# Nanobody design against a Streptomyces DUF397 domain-containing protein

Target sequence: MKLFDVPSLWHVRLTGGGLVHVWADGYSIDGGCYVFDVLATASLEYQAGVAVTAKTPTDPERVCVAVARIPASAVEELHTAGIGPERSCDCSDD

Starting nanobody, numbered sequentially along the chain: QVQLVESGGGSVQAGGSLRLSCAASGSTSRISAVGWFRQAPGKEREGVAALIVATGTTYYADSVKGRFTVSLDNAKNTVYLQMNSLKPEDTALYYCAAKVPVPVSPTSVRPAIYWGQGTQVTVSA

Computed backbone of the complex, before any changes:
């Protein structure tokens, strides 16, 4: 069972004041962008149709797949939702 | 980093109940999921229950569904596993786990899993 295969919720605050919600395991900064990805099981055929950002060394069908690209110049701040008395960050959905 | 400390294990007769606790400390604001895993002697570690912090969604292994409940006390940074109708097959070392996005280089963040030391649960027939 893959109890921890569920991605994290990222709050991405934009320089123009908007807020984007991204479900992803993590990100890399590449080509001036935040590239958010998830670890997924994907056949080699399916991989040809998606943006693979990393491959696992032991299982060629377990790969990281890009789910969002956001220019770094557009990002003011980002973080994940947390645990604690106040689960939300200071971010408001307004 | 995140530290996890389990408690509440012990011995109980079949049909009994126990509640396990997992106190989280350190950089807890980044925890995205919490869960319980168990390992019996000679067996692989298996997932028991998980809770997704952002949504409160819970998941359970089929072998414990309907008997175990995972929950989170936000005020105390504490995750619970309520175990009811315990069976001898539930005997195992129970681990708390937390999934956390962690910087692994100046340009990347990857998920890491932090583990507690484990608490023993023994269910006698």
């Amino acid at each position: 069972m893959k109890l921890f295969d569920v991605p994290s919720l990222w709050h991405v605050r934009l320089t123009g004041g908007g807020l984007v919600h991204v479900w992803a395991d993590g990100y890399s900064i590449d080509g001036g962008c935040y590239v958010f990805d998830v670890l997924a099981t994907a056949s080699l055929e399916y991989q040809a149709g998606v943006a693979v950002t990393a491959k696992t060394p032991t299982d060629p069908e377990r790969v990281c797949v890009a789910v969002a690209r956001i220019p770094a110049s557009a990002v003011e701040e980002l973080h994940t939702a947390g645990i604690g008395p106040e689960r939300s960050c200071d971010c408001s959905d307004d | 980093q995140v530290q996890l400390v389990e408690s509440g294990g012990g011995s109980v007769q079949a049909g009994g109940s126990l509640r396990l606790s997992c106190a989280a400390s350190g950089s807890t604001s980044r925890i995205s999921a919490v869960g319980w895993f168990r390992q019996a002697p000679g067996k692989e570690r298996e997932g028991v229950a998980a809770l997704i912090v952002a949504t409160g969604t819970t998941y359970y292994a089929d072998s414990v569904k309907g008997r175990f409940t995972v929950s989170l006390d936000n005020a105390k940074n504490t995750v619970y596993l309520q175990m009811n109708s315990l069976k001898p097959e539930d005997t195992a070392l129970y681990y708390c786990a937390a999934k956390v996005p962690v910087p692994v280089s100046p340009t990347s963040v990857r998920p890491a899993i932090y583990w507690g030391q484990g608490t023993q649960v023994t269910v006698s027939a």

All structures and outcomes here are predictions, and none has been checked by experiment.

## Round 1: I31Y

The binder's I31, in CDR1, rests against target I83. With I31Y the modelled interface improves, and this becomes the baseline. Y31 has no lasting contact, but its neighbor R30 now meets target H79 and hydrogen-bonds to T80. The benefit is probably indirect, through a repositioned loop.

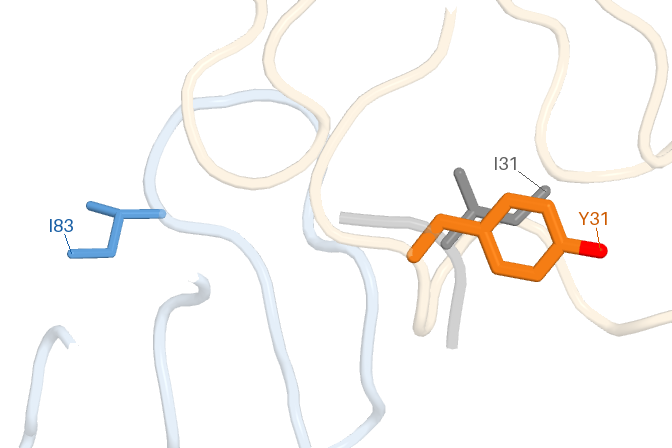
I31Y beside target I83, with the old side chain gray, the new one orange and target residues blue. Throughout, dashed lines are the polar contacts of just the one model drawn; some don't hold up in repeat predictions, and the text doesn't count them.

## Round 2: R30T/R110D

Binder R30 holds target H79 and T80, while R110 in CDR3 forms a salt bridge with target D37. Computed binding falls sharply, and no reliable placement emerges. An aspartate facing D37 would turn attraction into repulsion, though the shorter residue at 30 may also matter.

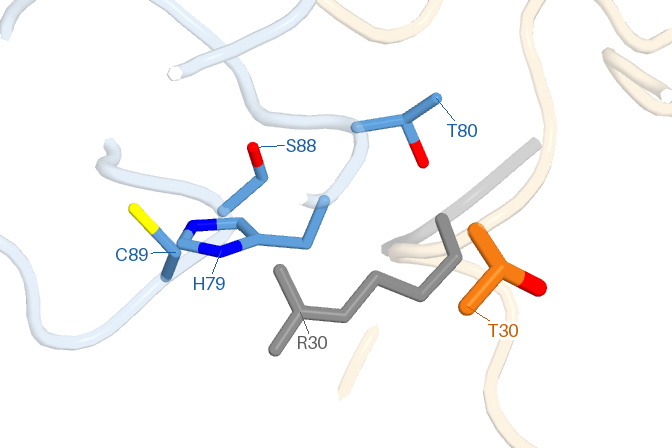
R30T near target H79, T80, S88 and C89, with the variant overlaid on the earlier pose.

## Round 3: P101I/S108K

In CDR3, P101 sits against target W10 and T80, and S108 against target S28. The modelled interface deteriorates badly. I101 keeps both partners, K108 only grazes the target, and binder R30 loses part of its hold. Removing proline may loosen the loop, or lysine may fit poorly.

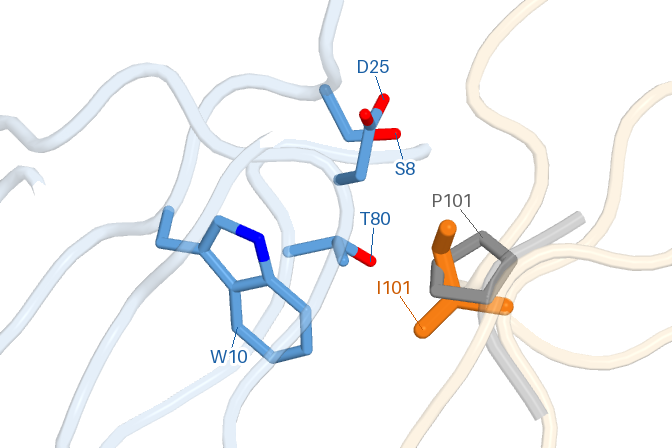
P101I among target S8, W10, D25 and T80.

## Round 4: R30S/K99R

Binder R30 engages target H79 and T80. K99 in CDR3 hydrogen-bonds to the backbone of target F4 and V6 and pairs with D25. Computed binding is essentially unchanged, and the baseline stays. R99 reproduces the lysine's contacts, as suits another long cation. S30 keeps a backbone hydrogen bond to T80, so arginine seems dispensable in this combination.

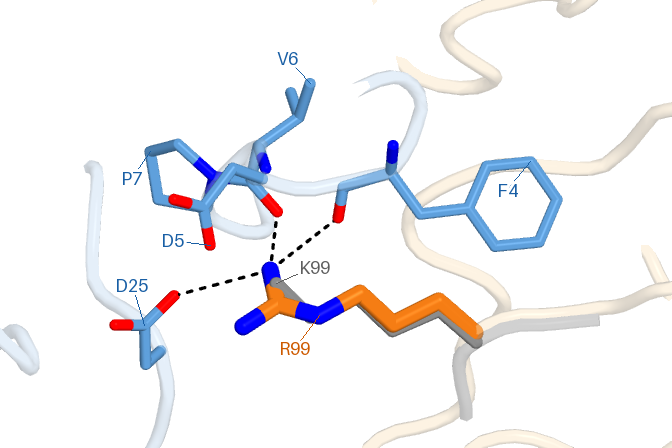
K99R with target F4, D5, V6, P7 and D25.

## Round 5: A50I/P111M

A50 in CDR2 touches target L3 and F4, and P111 in CDR3 lies against target D25. Computed binding goes down. I50 trades F4 for M1, while M111 also reaches target S8, W10 and T80. The binder shifts, and its R30 lets go of H79 and T80. The added bulk may displace the nanobody, costing more than the new contacts return.

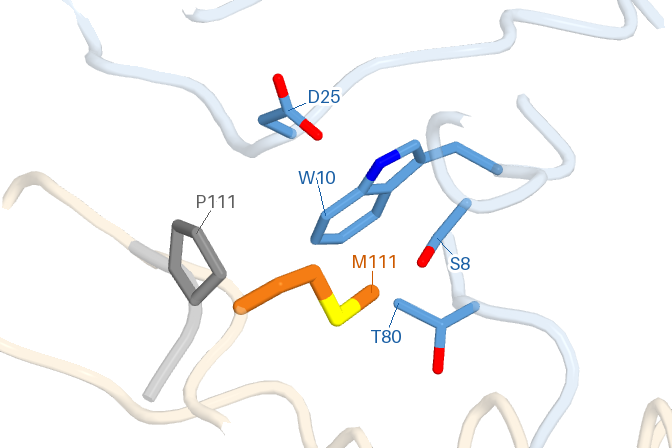
P111M among target S8, W10, D25 and T80.

## Round 6: S29Y/P101I

S29 in CDR1 contacts target S88, and binder P101 contacts target W10 and T80. The pair makes the modelled interface deteriorate severely. Y29 finds no stable partner, and I101 retains only W10. Both designs containing I101 have fared badly, which casts suspicion on it without isolating it.

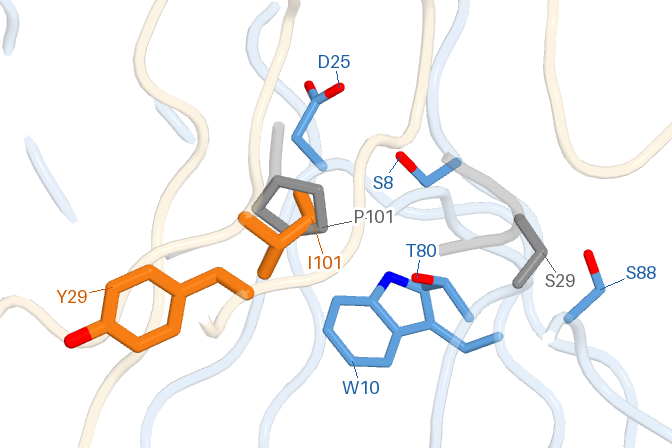
P101I and S29Y with target S8, W10, D25, T80 and S88.

## Round 7: I113V

I113 in CDR3 leans on target M1 and F4. The modelled interface holds level, so the baseline keeps isoleucine. Valine reaches both residues, suggesting that a slightly smaller hydrophobic group is enough.

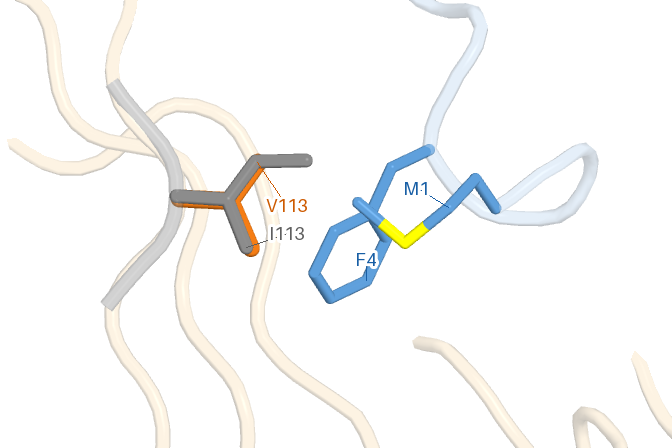
I113V next to target M1 and F4.

## Round 8: V109T

V109 in CDR3 nestles against target W10 and Y27 and makes a backbone hydrogen bond with Y27. Computed binding drops steeply. T109 preserves all these contacts, so they do not explain the loss. Threonine has nearly valine's shape but swaps a methyl for a hydroxyl, which is probably costly to bury against aromatic rings.

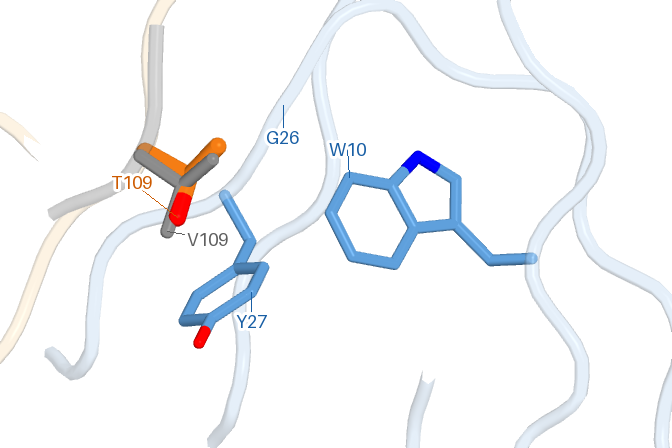
V109T beside target W10, G26 and Y27.

## Round 9: A33G/S108G

A33 in CDR1 touches target F4, and binder S108 touches target S28. Here the modelled interface deteriorates. G33 has no persistent contact, G108 merely brushes the target, and binder A50 also loses F4. The glycines likely remove useful packing and make both loops more flexible.

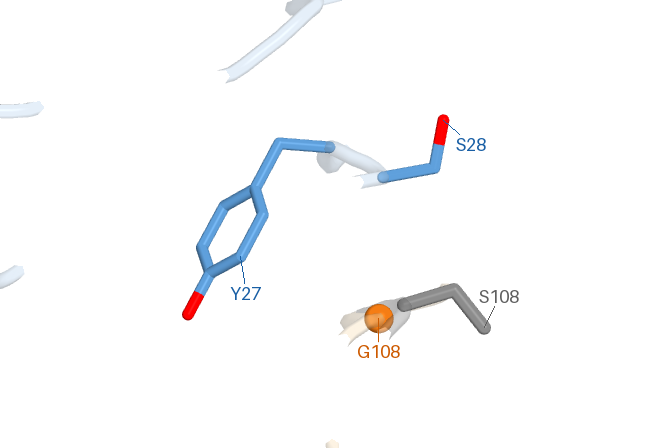
S108G near target Y27 and S28.

## Round 10: R30D/A98L

Binder R30 contacts target H79 and T80, whereas A98 in CDR3 hardly reaches target F4. The result is a fall in computed binding. D30 hydrogen-bonds to T80 and touches G82 but gives up H79, and L98 stays marginal to the interface. Leucine may crowd the binder's own structure, though the edits cannot be separated.

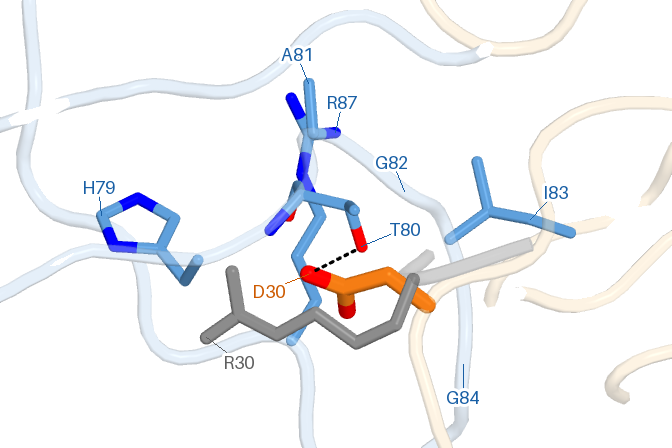
R30D with target H79, T80, A81, G82, I83, G84 and R87.

## Round 11: S32D/S108L

S32 in CDR1 lies against target S8, and binder S108 against target S28. Computed binding goes up, and both edits enter the baseline. D32 hydrogen-bonds to target S8, T80 and the G82 backbone, while L108 stays on S28. Binder R30 gains a bond to G82, and Y31 now pairs its backbone with target I83. A carboxylate suits these hydroxyl and backbone donors and plausibly anchors CDR1, although leucine may contribute too.

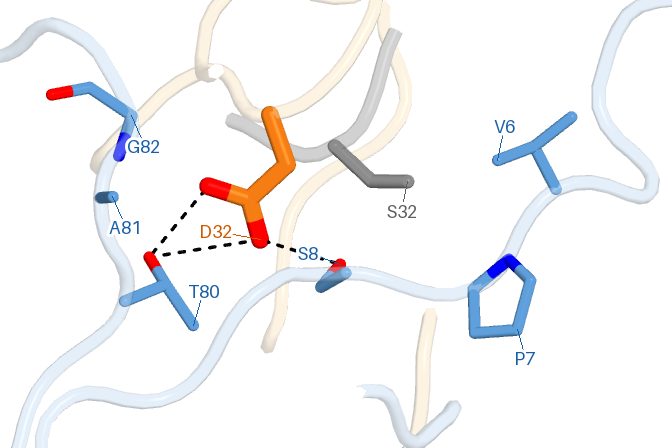
S32D among target V6, P7, S8, T80, A81 and G82.

## Round 12: R30S/T107D

Binder R30 now bonds to the backbone of target T80 and G82 and touches C89. T107 in CDR3 lies along target I29, joined by a backbone hydrogen bond. The modelled interface deteriorates drastically, leaving no trustworthy pose. Since R30S was tolerated in round 4, a charge beside hydrophobic I29 is the likelier cause, but R30 may matter more in this baseline.

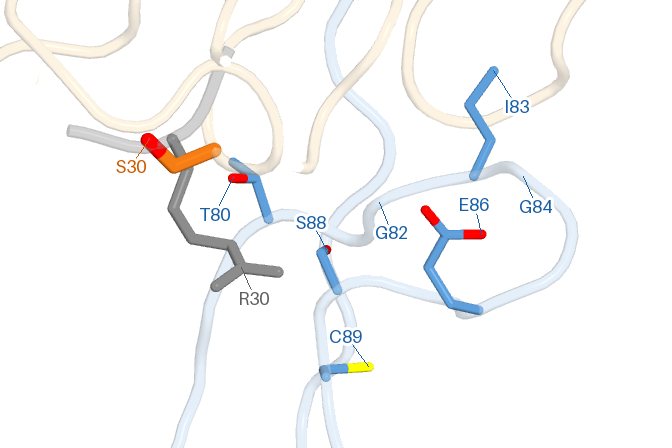
R30S near target T80, G82, I83, G84, E86, S88 and C89.

## Round 13: P101D

Binder P101 still rests on target W10 and T80. Computed binding barely moves, and the edit is not adopted. D101 keeps W10 and hydrogen-bonds to target S8. Binder K99 loses its salt bridge with target D25, while R110 gains a bond to that residue's backbone. These changes may cancel, and proline is evidently not essential.

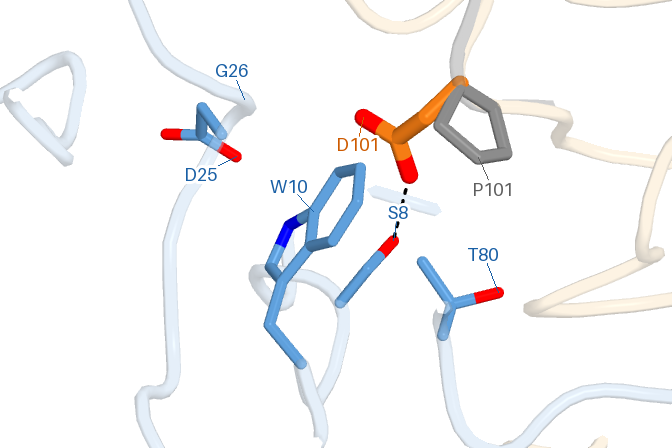
P101D with target S8, W10, D25, G26 and T80.

## Round 14: Y59P/P101D

Y59 in CDR2 contacts target V6, and binder P101 contacts target W10 and T80. Together the edits improve the modelled interface, giving a new baseline. P59 meets target L3, and binder A54 regains target W23. D101 bonds to S8 and touches both W10 and T80, while the K99 salt bridge is again lost. Because P101D alone was neutral, Y59P appears to make the difference, at least alongside it. The compact ring may help CDR2 settle against the target's hydrophobic N-terminus.

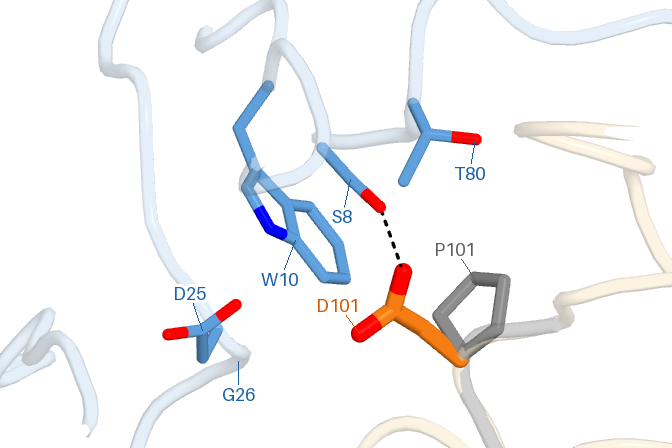
P101D, in the double edit, with target S8, W10, D25, G26 and T80.

## Round 15: R30G/A50V

Binder R30 spans target H79, G82, G84 and C89 and bonds to the T80 and G82 backbone. Binder A50 touches target L3 and F4. With these edits, computed binding goes down. G30 only skims the target loop, V50 keeps both partners, and binder A54 loses target W23. Either the missing arginine contacts or extra bulk at 50 could be responsible.

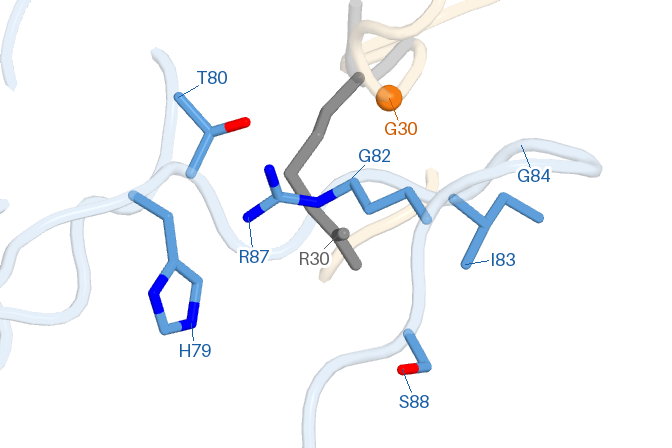
R30G near target H79, T80, G82, I83, G84, R87 and S88.

## Round 16: P111L

Binder P111 sits against target D25. A large deterioration of the modelled interface follows. L111 makes a backbone hydrogen bond to D25 but no longer packs there. Binder R110 loses its own bond to D25, and R30 loses target H79. Proline probably holds CDR3 in a shape that larger, more flexible residues disturb, consistent with round 5.

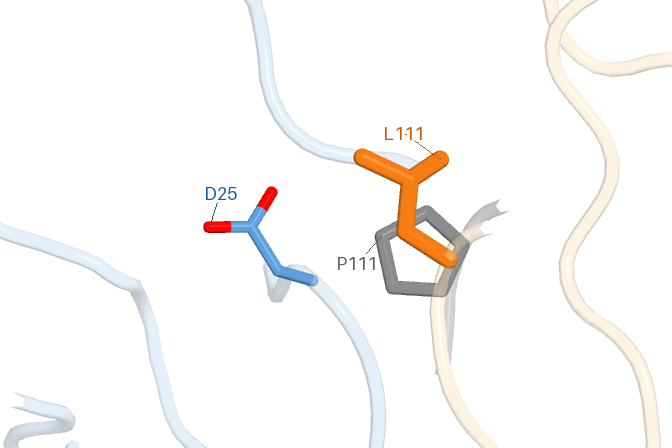
P111L beside target D25.

## What the predictions favor

The best design comes from round 14 and carries I31Y/S32D/Y59P/P101D/S108L. Its interface is predicted with confidence, and its computed binding is far above that of the starting nanobody.

Final sequence: QVQLVESGGGSVQAGGSLRLSCAASGSTSRYDAVGWFRQAPGKEREGVAALIVATGTTPYADSVKGRFTVSLDNAKNTVYLQMNSLKPEDTALYYCAAKVDVPVSPTLVRPAIYWGQGTQVTVSA

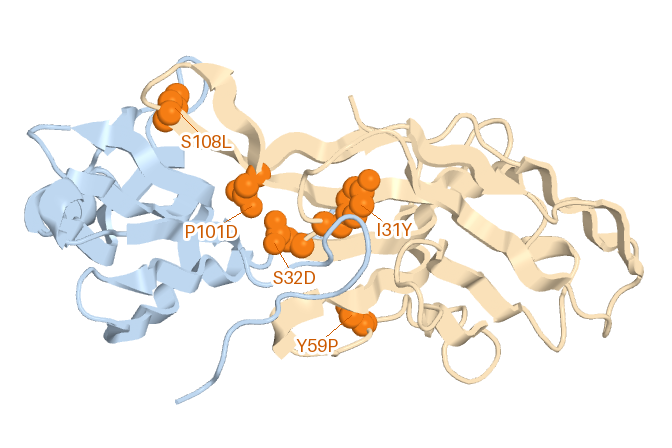
The final complex, with the target pale blue, the binder pale orange and side chains that differ from the start as orange spheres.

In CDR3, the predictions favor nonpolar V109 against target W10 and Y27, and proline at 111 beside target D25. Those two preferences rest on single edits. Paired edits also support keeping T107 along target I29 and a positive charge at 110 opposite target D37. Lysine or arginine can serve at 99, bonding to the target's N-terminal backbone.

Around target S8, T80 and G82, the models favor hydrogen-bonding groups, supplied by binder D32, D101 and R30. Y31 helps, apparently by positioning CDR1. The target's hydrophobic M1, L3 and F4 suit compact nonpolar partners: alanine at binder positions 33 and 50, proline at 59, and isoleucine or valine at 113.

The clearest things to avoid are a hydroxyl at 109 and a larger side chain at 111. Aspartate at 107 or 110, isoleucine at 101, added bulk at 50 and glycine at contact positions are also suspect, though each was tried only alongside another edit.